# Mutating a minibinder against a TetR family protein

The target is a TetR family transcriptional regulator C-terminal domain-containing protein from Corynebacterium.

Target sequence: MAEALLPLTEERVRESRVWLAFLHWSVNDPELAAIHHRSASELREGLRDAIAGAQRTGEVAEASDPEHEALALMSYIDGLTVEAVTTGEMYPPATVRTLLDVYLDRLFVTAPVGSGDPGDPDGSGDIR

Starting binder: MKEAIEILEELDELFDFIERRFFGLVDLIAEYADEDDENSPSLRKAPKYYKKMSKKNEELEEELKEVFEKKLE

This is the structural model for those sequences.
Amino acid sequence: MAEALLPLTEERVRESRVWLAFLHWSVNDPELAAIHHRSASELREGLRDAIAGAQRTGEVAEASDPEHEALALMSYIDGLTVEAVTTGEMYPPATVRTLLDVYLDRLFVTAPVGSGDPGDPDGSGDIR
Amino acid sequence: MKEAIEILEELDELFDFIERRFFGLVDLIAEYADEDDENSPSLRKAPKYYKKMSKKNEELEEELKEVFEKKLE
Repeated sequence: MAEALLPLTEERVRESRVWLAFLHWSVNDPELAAIHHRSASELREGLRDAIAGAQRTGEVAEASDPEHEALALMSYIDGLTVEAVTTGEMYPPATVRTLLDVYLDRLFVTAPVGSGDPGDPDGSGDIR
Repeated sequence: MKEAIEILEELDELFDFIERRFFGLVDLIAEYADEDDENSPSLRKAPKYYKKMSKKNEELEEELKEVFEKKLE
């Protein structure tokens, strides 16, 4: 289900390359840096709110810090994206998907039914 | 400058990337919400989240076009 977050197809990889070029420019361009910062902040705020909500329902541990978890997850997704674009032979789609799933299983104490994406084998029987 | 021109020419791809991240986040929230509990904060916020992210993407597109056009002067 996190397919939209990851460059799992050729089309997504092309989009990710453009994003990487944008990041390169944003490092030394104050106008682009400000735009990137706002976009990144909106994503982090949304993710923080989602994690805090899941925490209140018991899906994320009460001891977790939603602010830190949102930062960590965004950093992880960004890292996977960079690697998929720049070192894709080490990060084929199945590996990227597995790495994200493993991360999310640590963050969420309750895995949703059908946590696999539409292309994920659905029949592993995730029993705790 | 050359890279700015390349980004402007592929601006739709950049917007697609950003938009997919926003909607991917909303889908992630919906996936980990408790479907049996309609009072879940994540489930209650999903429709507002889609609307908010769509509006933000439109604003971003407009702003980026303006900025990159200035850099081509």

All structures and binding outcomes here come from computation, not from experimental measurement.

## Leucine in place of Ile18, glutamine in place of Arg20, threonine in place of Ser42

Binder Arg20 pairs with target Glu15 beside positively charged Arg12, while Ile18 and Ser42 graze the target. What follows from these mutations?

Predicted binding is unchanged. Gln20 sheds both attraction and repulsion, which may cancel, and Thr42 hydrogen-bonds to target Ala54's backbone.

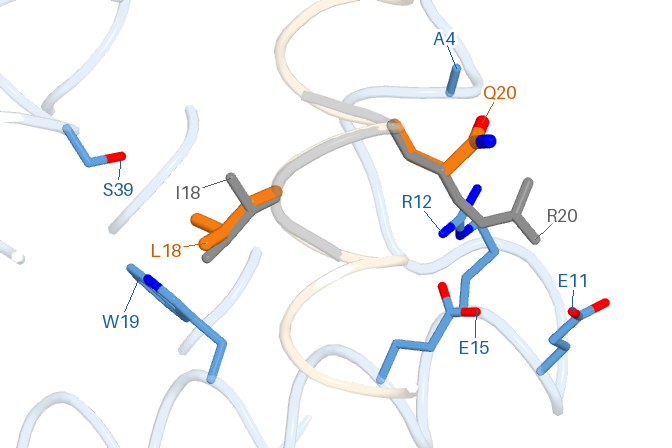
Gln20 and Leu18 near target Arg12, Glu15 and Ser39, with old side chains gray, new ones orange and target residues blue. The close-ups each come from a single predicted structure, whose polar contacts are dashed; the discussion ignores those that don't recur across predictions.

## Arginine in place of Tyr32

Tyr32 rests against target Leu104 and Phe108. How does a charge fare here?

The mutation is predicted to be neutral. Arg32 keeps that packing and adds salt bridges to target Asp101 and Asp105, perhaps only repaying the cost of shedding water.

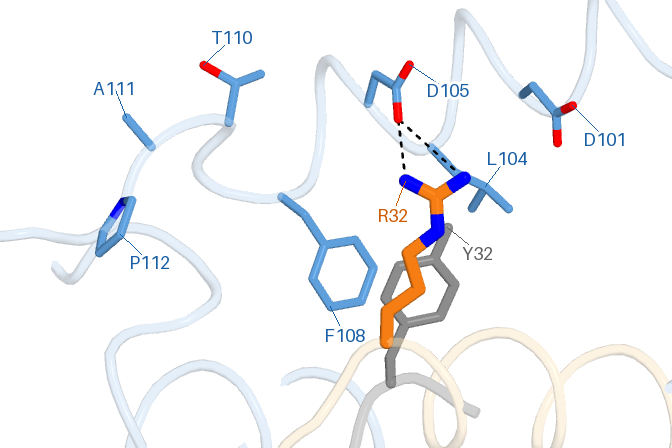
Arg32 among target Asp101, Leu104, Asp105 and Phe108.

## Methionine in place of Arg20, phenylalanine in place of Tyr32

Arg20 meets target Arg12 and Glu15, and Tyr32 meets target Leu104 and Phe108. Do their polar groups matter?

Computed binding holds steady. Met20 trades charge interactions for packing on target Ala4 and Arg12, and Phe32 retains target Phe108. Both polar groups seem dispensable here.

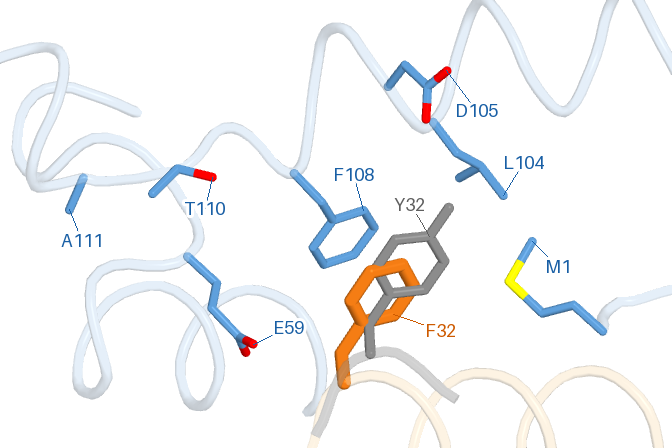
Phe32 near target Leu104 and Phe108.

## Glutamine in place of Phe22, isoleucine in place of Leu28

Phe22 contacts target Glu42 and Leu43, and Leu28 contacts target Leu5 and Leu104. What does replacing them do?

Computed binding goes up, making this the working design. Gln22 keeps target Leu43, while Ile28 meets target Ala2 and Leu104. Removing an oily ring from beside a glutamate may help, though neither mutation is tested alone.

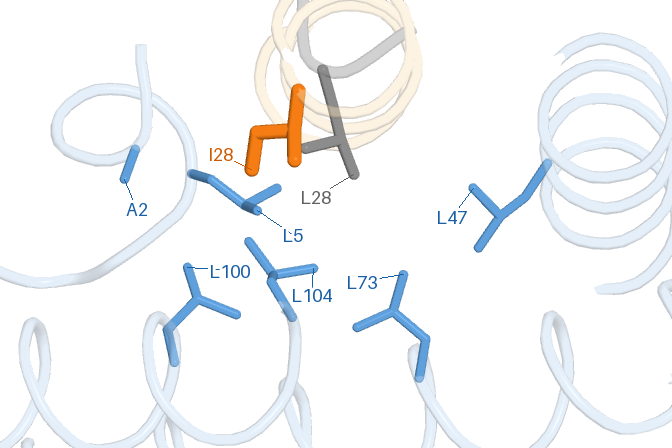
Ile28 near target Ala2, Leu5 and Leu104.

## Tyrosine in place of Met53, phenylalanine in place of Leu64

Met53 brushes target Glu42, and Leu64 sits against target Phe22 and Ile35. Do aromatic rings suit these sites?

The candidate underperforms in silico. Tyr53 hydrogen-bonds to target Gly46 and Asp49, and Phe64 keeps leucine's partners. Binder Lys56 switches its salt bridge from target Glu42 to Glu45, suggesting that added bulk shifts the fit.

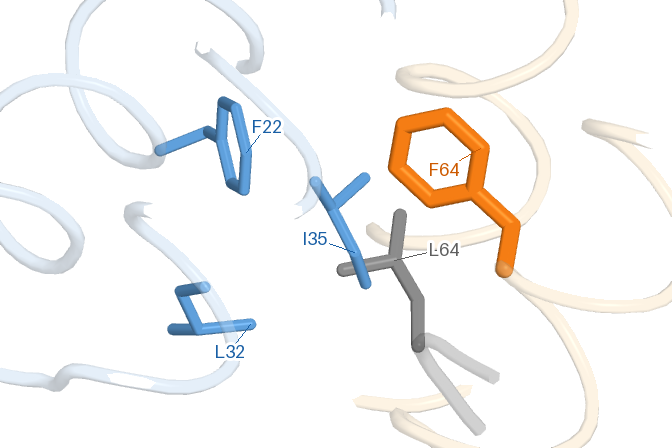
Phe64 beside target Phe22, Leu32 and Ile35.

## Asparagine in place of both Leu14 and Arg21

Leu14 lies against target Trp19 and Phe22. Arg21 bonds to target Asp78 and Thr81 amid hydrophobic packing. Can short amides serve?

Predicted binding is sharply reduced, and no reliable complex emerges. Asparagine probably supplies neither the nonpolar surface nor the charged reach these sites favor.

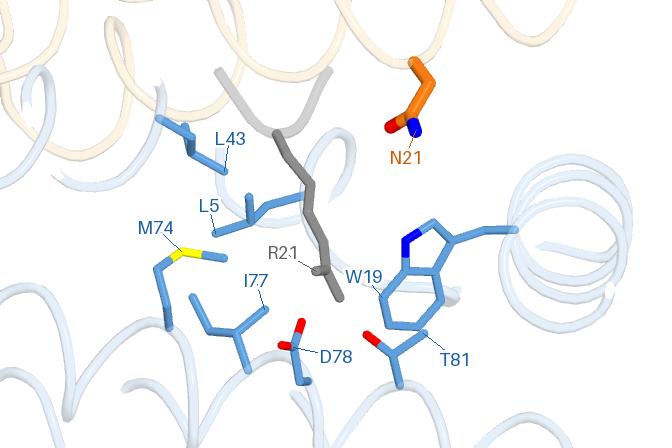
Asn21, overlaid on the earlier pose, near target Asp78 and Thr81.

## Lysine in place of Leu60

Leu60 touches target Ile35. What happens with a longer, charged side chain?

This mutation is predicted to be beneficial and is kept. Lys60 still touches Ile35, reaches target Ser39 and pairs with target Glu42. Its carbon stem apparently replaces leucine while its tip adds attraction.

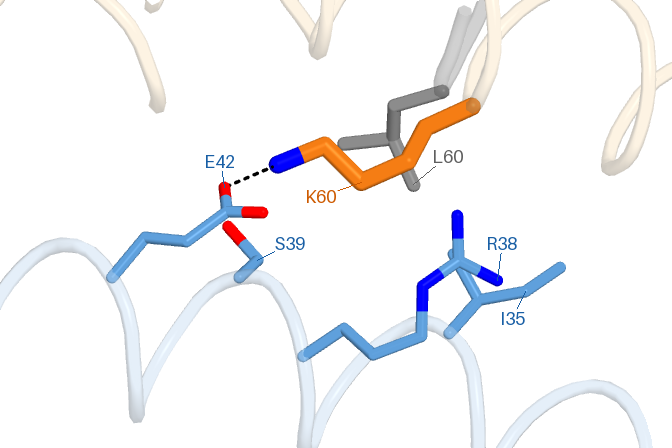
Lys60 with target Ile35, Ser39 and Glu42.

## Lysine in place of Arg21, serine in place of Gly24, leucine in place of Ser42

Arg21 bonds to target Asp78 and Thr81, while Gly24 and Ser42 skim target Leu5 and Ala50, respectively. How does this combination compare?

Predicted binding stays level, so it is set aside. Lys21 keeps the salt bridge but loses Thr81. Closer packing by Ser24 and Leu42 may compensate.

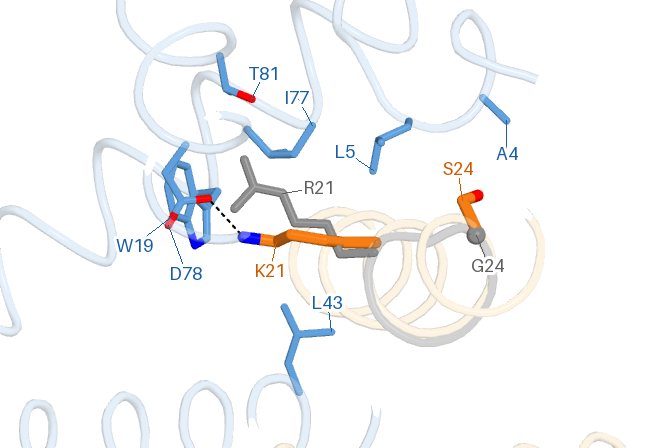
Lys21 and Ser24 near target Leu5 and Asp78.

## Lysine in place of Arg21, arginine in place of Asp27, proline in place of Glu38

Arg21 pairs with target Asp78, whereas binder Asp27 and Glu38 lack lasting target contacts. Does different company change lysine's result?

The candidate outperforms in silico and becomes the working design. Lys21 retains Asp78, and binder Leu25 and Ile29 gain target Leu73. Arg27 and Pro38 make no stable contacts. Proline might stiffen its loop, but the cause is unresolved.

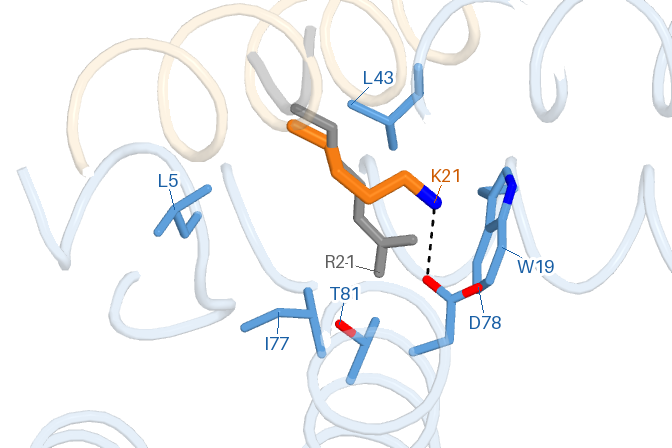
Lys21 beside target Leu43 and Asp78.

## Leucine in place of Ser42, serine in place of Lys56

Ser42 now has no consistent partner, and Lys56 leans on target Glu42. What if one grows and the other shrinks?

Computed binding goes down, although Leu42 covers target Ala50, Gly53 and Ala54, and Ser56 hydrogen-bonds to Glu42. Since Leu42 appeared in a neutral candidate, losing lysine's length and charge is the likelier cause.

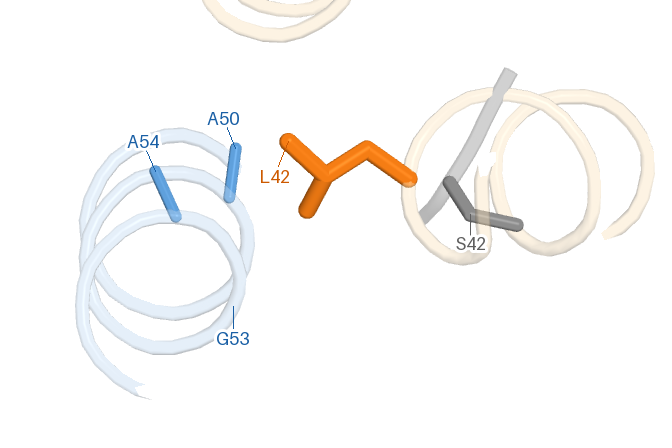
Leu42 with target Ala50, Gly53 and Ala54.

## Lysine in place of Glu6, arginine in place of Tyr32, serine in place of Ala33

Binder Glu6 lacks a target partner. Tyr32 now contacts target Thr57, Glu59 and Phe108, and Ala33 contacts target Ala50 and Gly53. How do these replacements fare?

They are predicted to be strongly deleterious. Arg32 again bridges to target Asp101 and Asp105, but Ser33 makes only glancing contact, and binder Asp34 and Ser40 lose hydrogen bonds. Arg32 alone was neutral earlier, so disruption around position 33 is plausible.

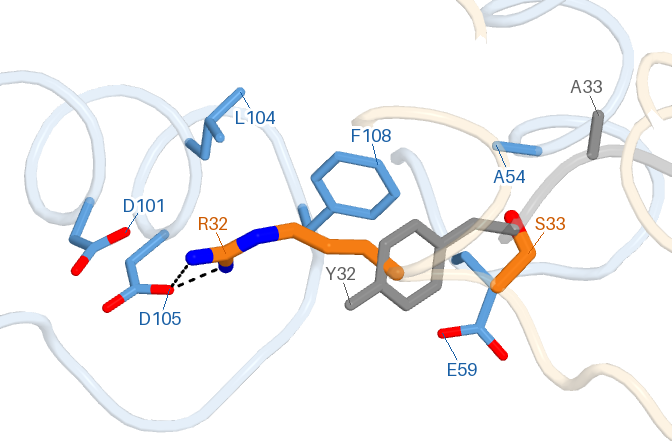
Arg32 and Ser33 near target Ala54, Asp101 and Asp105, with the old binder overlaid on the new pose.

## Serine in place of Ala4, glutamate in place of Val26, arginine in place of Tyr49

Binder Ala4 touches target Trp25. Val26 and Tyr49 cover target Gly46, with valine also reaching target Leu47. Is more polarity tolerated?

Computed binding drops steeply. Glu26 keeps only Gly46, Arg49 disengages and Ser4 scarcely reaches Trp25. Charges probably suit the nonpolar Gly46 patch poorly.

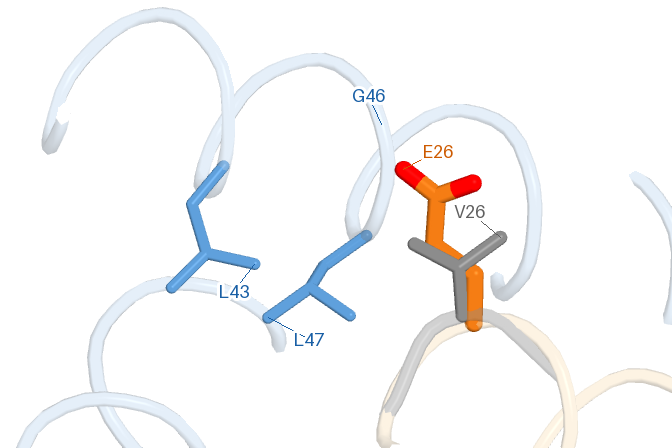
Glu26 near target Leu43, Gly46 and Leu47.

## Leucine in place of Ala30, phenylalanine in place of Met53, arginine in place of Lys71

Ala30 and Met53 graze target Ala50 and Glu42, respectively. Lys71 meets target Trp25, Leu32 and Asp29. What do larger residues bring?

Predicted binding is improved, and all three join the working design. Phe53 reaches target Leu43 and Arg71 pairs with target Asp29 and Glu31, either of which could explain the gain. Leu30 remains peripheral.

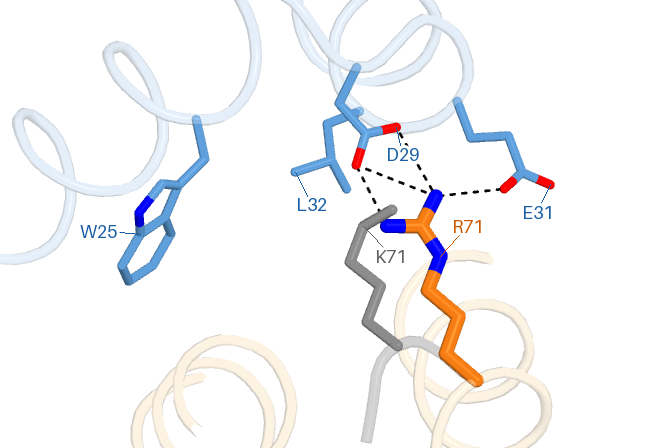
Arg71 near target Asp29 and Glu31.

## Alanine in place of Glu10, valine in place of Phe53, aspartate in place of Phe68

These binder residues rest on target Val18, Leu43 and Leu32, respectively. Will smaller ones do?

The candidate badly underperforms in silico, yielding no dependable binding arrangement. Stripping aromatic cover from the target leucines is a likely reason.

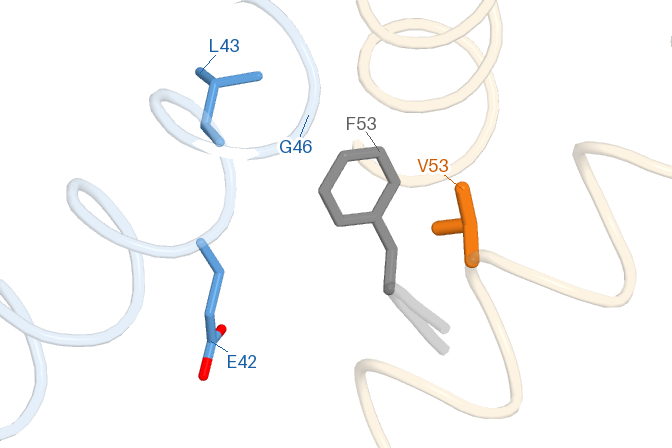
Val53, overlaid on the earlier pose, near target Leu43.

## Lysine in place of Glu13, alanine in place of Lys21, glutamine in place of Glu63

The existing residues form salt bridges with target Arg14, Asp78 and Arg38, respectively. What does altering their charges do?

Predicted binding is greatly reduced, and the binder cannot be placed reliably. Lost charge pairing probably contributes, and Lys13 may repel Arg14.

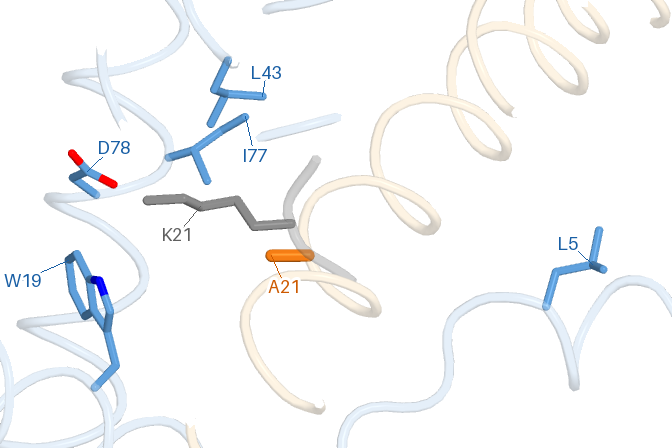
Ala21 with target Leu43 and Asp78.

## Glycine in place of Arg20, methionine in place of Ile28, lysine in place of Glu31

Arg20 contacts target Ala4, Arg12 and Glu15. Ile28 contacts target Leu5, Leu104 and Met1, which binder Glu31 also brushes. What is the net effect?

Computed binding goes down. Met28 exchanges target Met1 for Leu100, Lys31 finds no partner and Gly20 hardly makes contact. Glutamine and methionine were tolerated at position 20, so glycine may cost packing or helix stability.

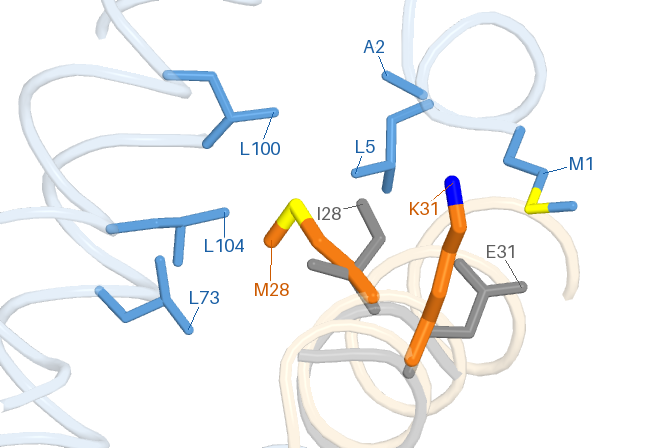
Met28 and Lys31 near target Met1, Leu100 and Leu104.

## Threonine in place of Glu3, methionine in place of Glu10, tyrosine in place of Glu31

These binder glutamates touch target Trp25, Val18 and, faintly, Met1. How do uncharged replacements compare?

The candidate is predicted to be neutral and is not kept. Thr3 loses Trp25, Met10 gains it and Tyr31 settles against Met1, so gains and losses may balance.

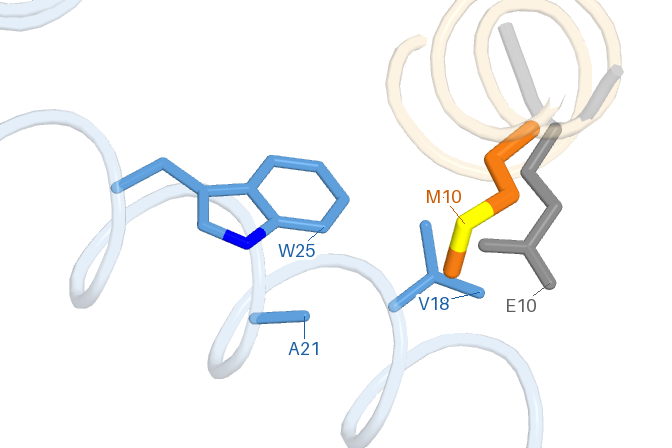
Met10 near target Val18 and Trp25.

## What the target wants from a binder

The best design overall is: MKEAIEILEELDELFDFIERKQFGLVRIILEYADEDDPNSPSLRKAPKYYKKFSKKNEEKEEELKEVFEKRLE

It carries Lys21, Gln22, Arg27, Ile28, Leu30, Pro38, Phe53, Lys60 and Arg71. Its predicted binding far exceeds the start's, and its interface is modelled with confidence.

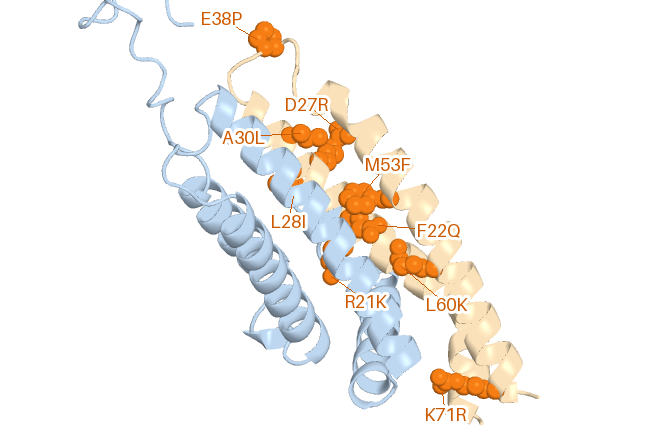
The final complex, with the target pale blue, the binder pale orange and mutated side chains as orange spheres.

On the binder's first helix, the predictions favor hydrophobic packing: Leu14 and Phe17 around target Trp19, and Leu25, Ile28, Ile29 and Tyr32 across target Leu5, Leu73, Leu104 and Phe108. On the second, they favor aromatics at 49, 53 and 68 and leucine at 64.

They also favor complementary charges: a long positive residue at 21 for target Asp78, lysines at 56 and 60 for target Glu42, arginine at 71 for target Asp29 and Glu31, and glutamates at 13 and 63 for target Arg14 and Arg38. Only Lys60's benefit is isolated by a single mutation.

Combined mutations suggest avoiding short residues at 21, polar replacements at 14, 33 or 68, charges facing target Gly46, and glycine at 20. Extra contacts alone do not ensure better predicted binding.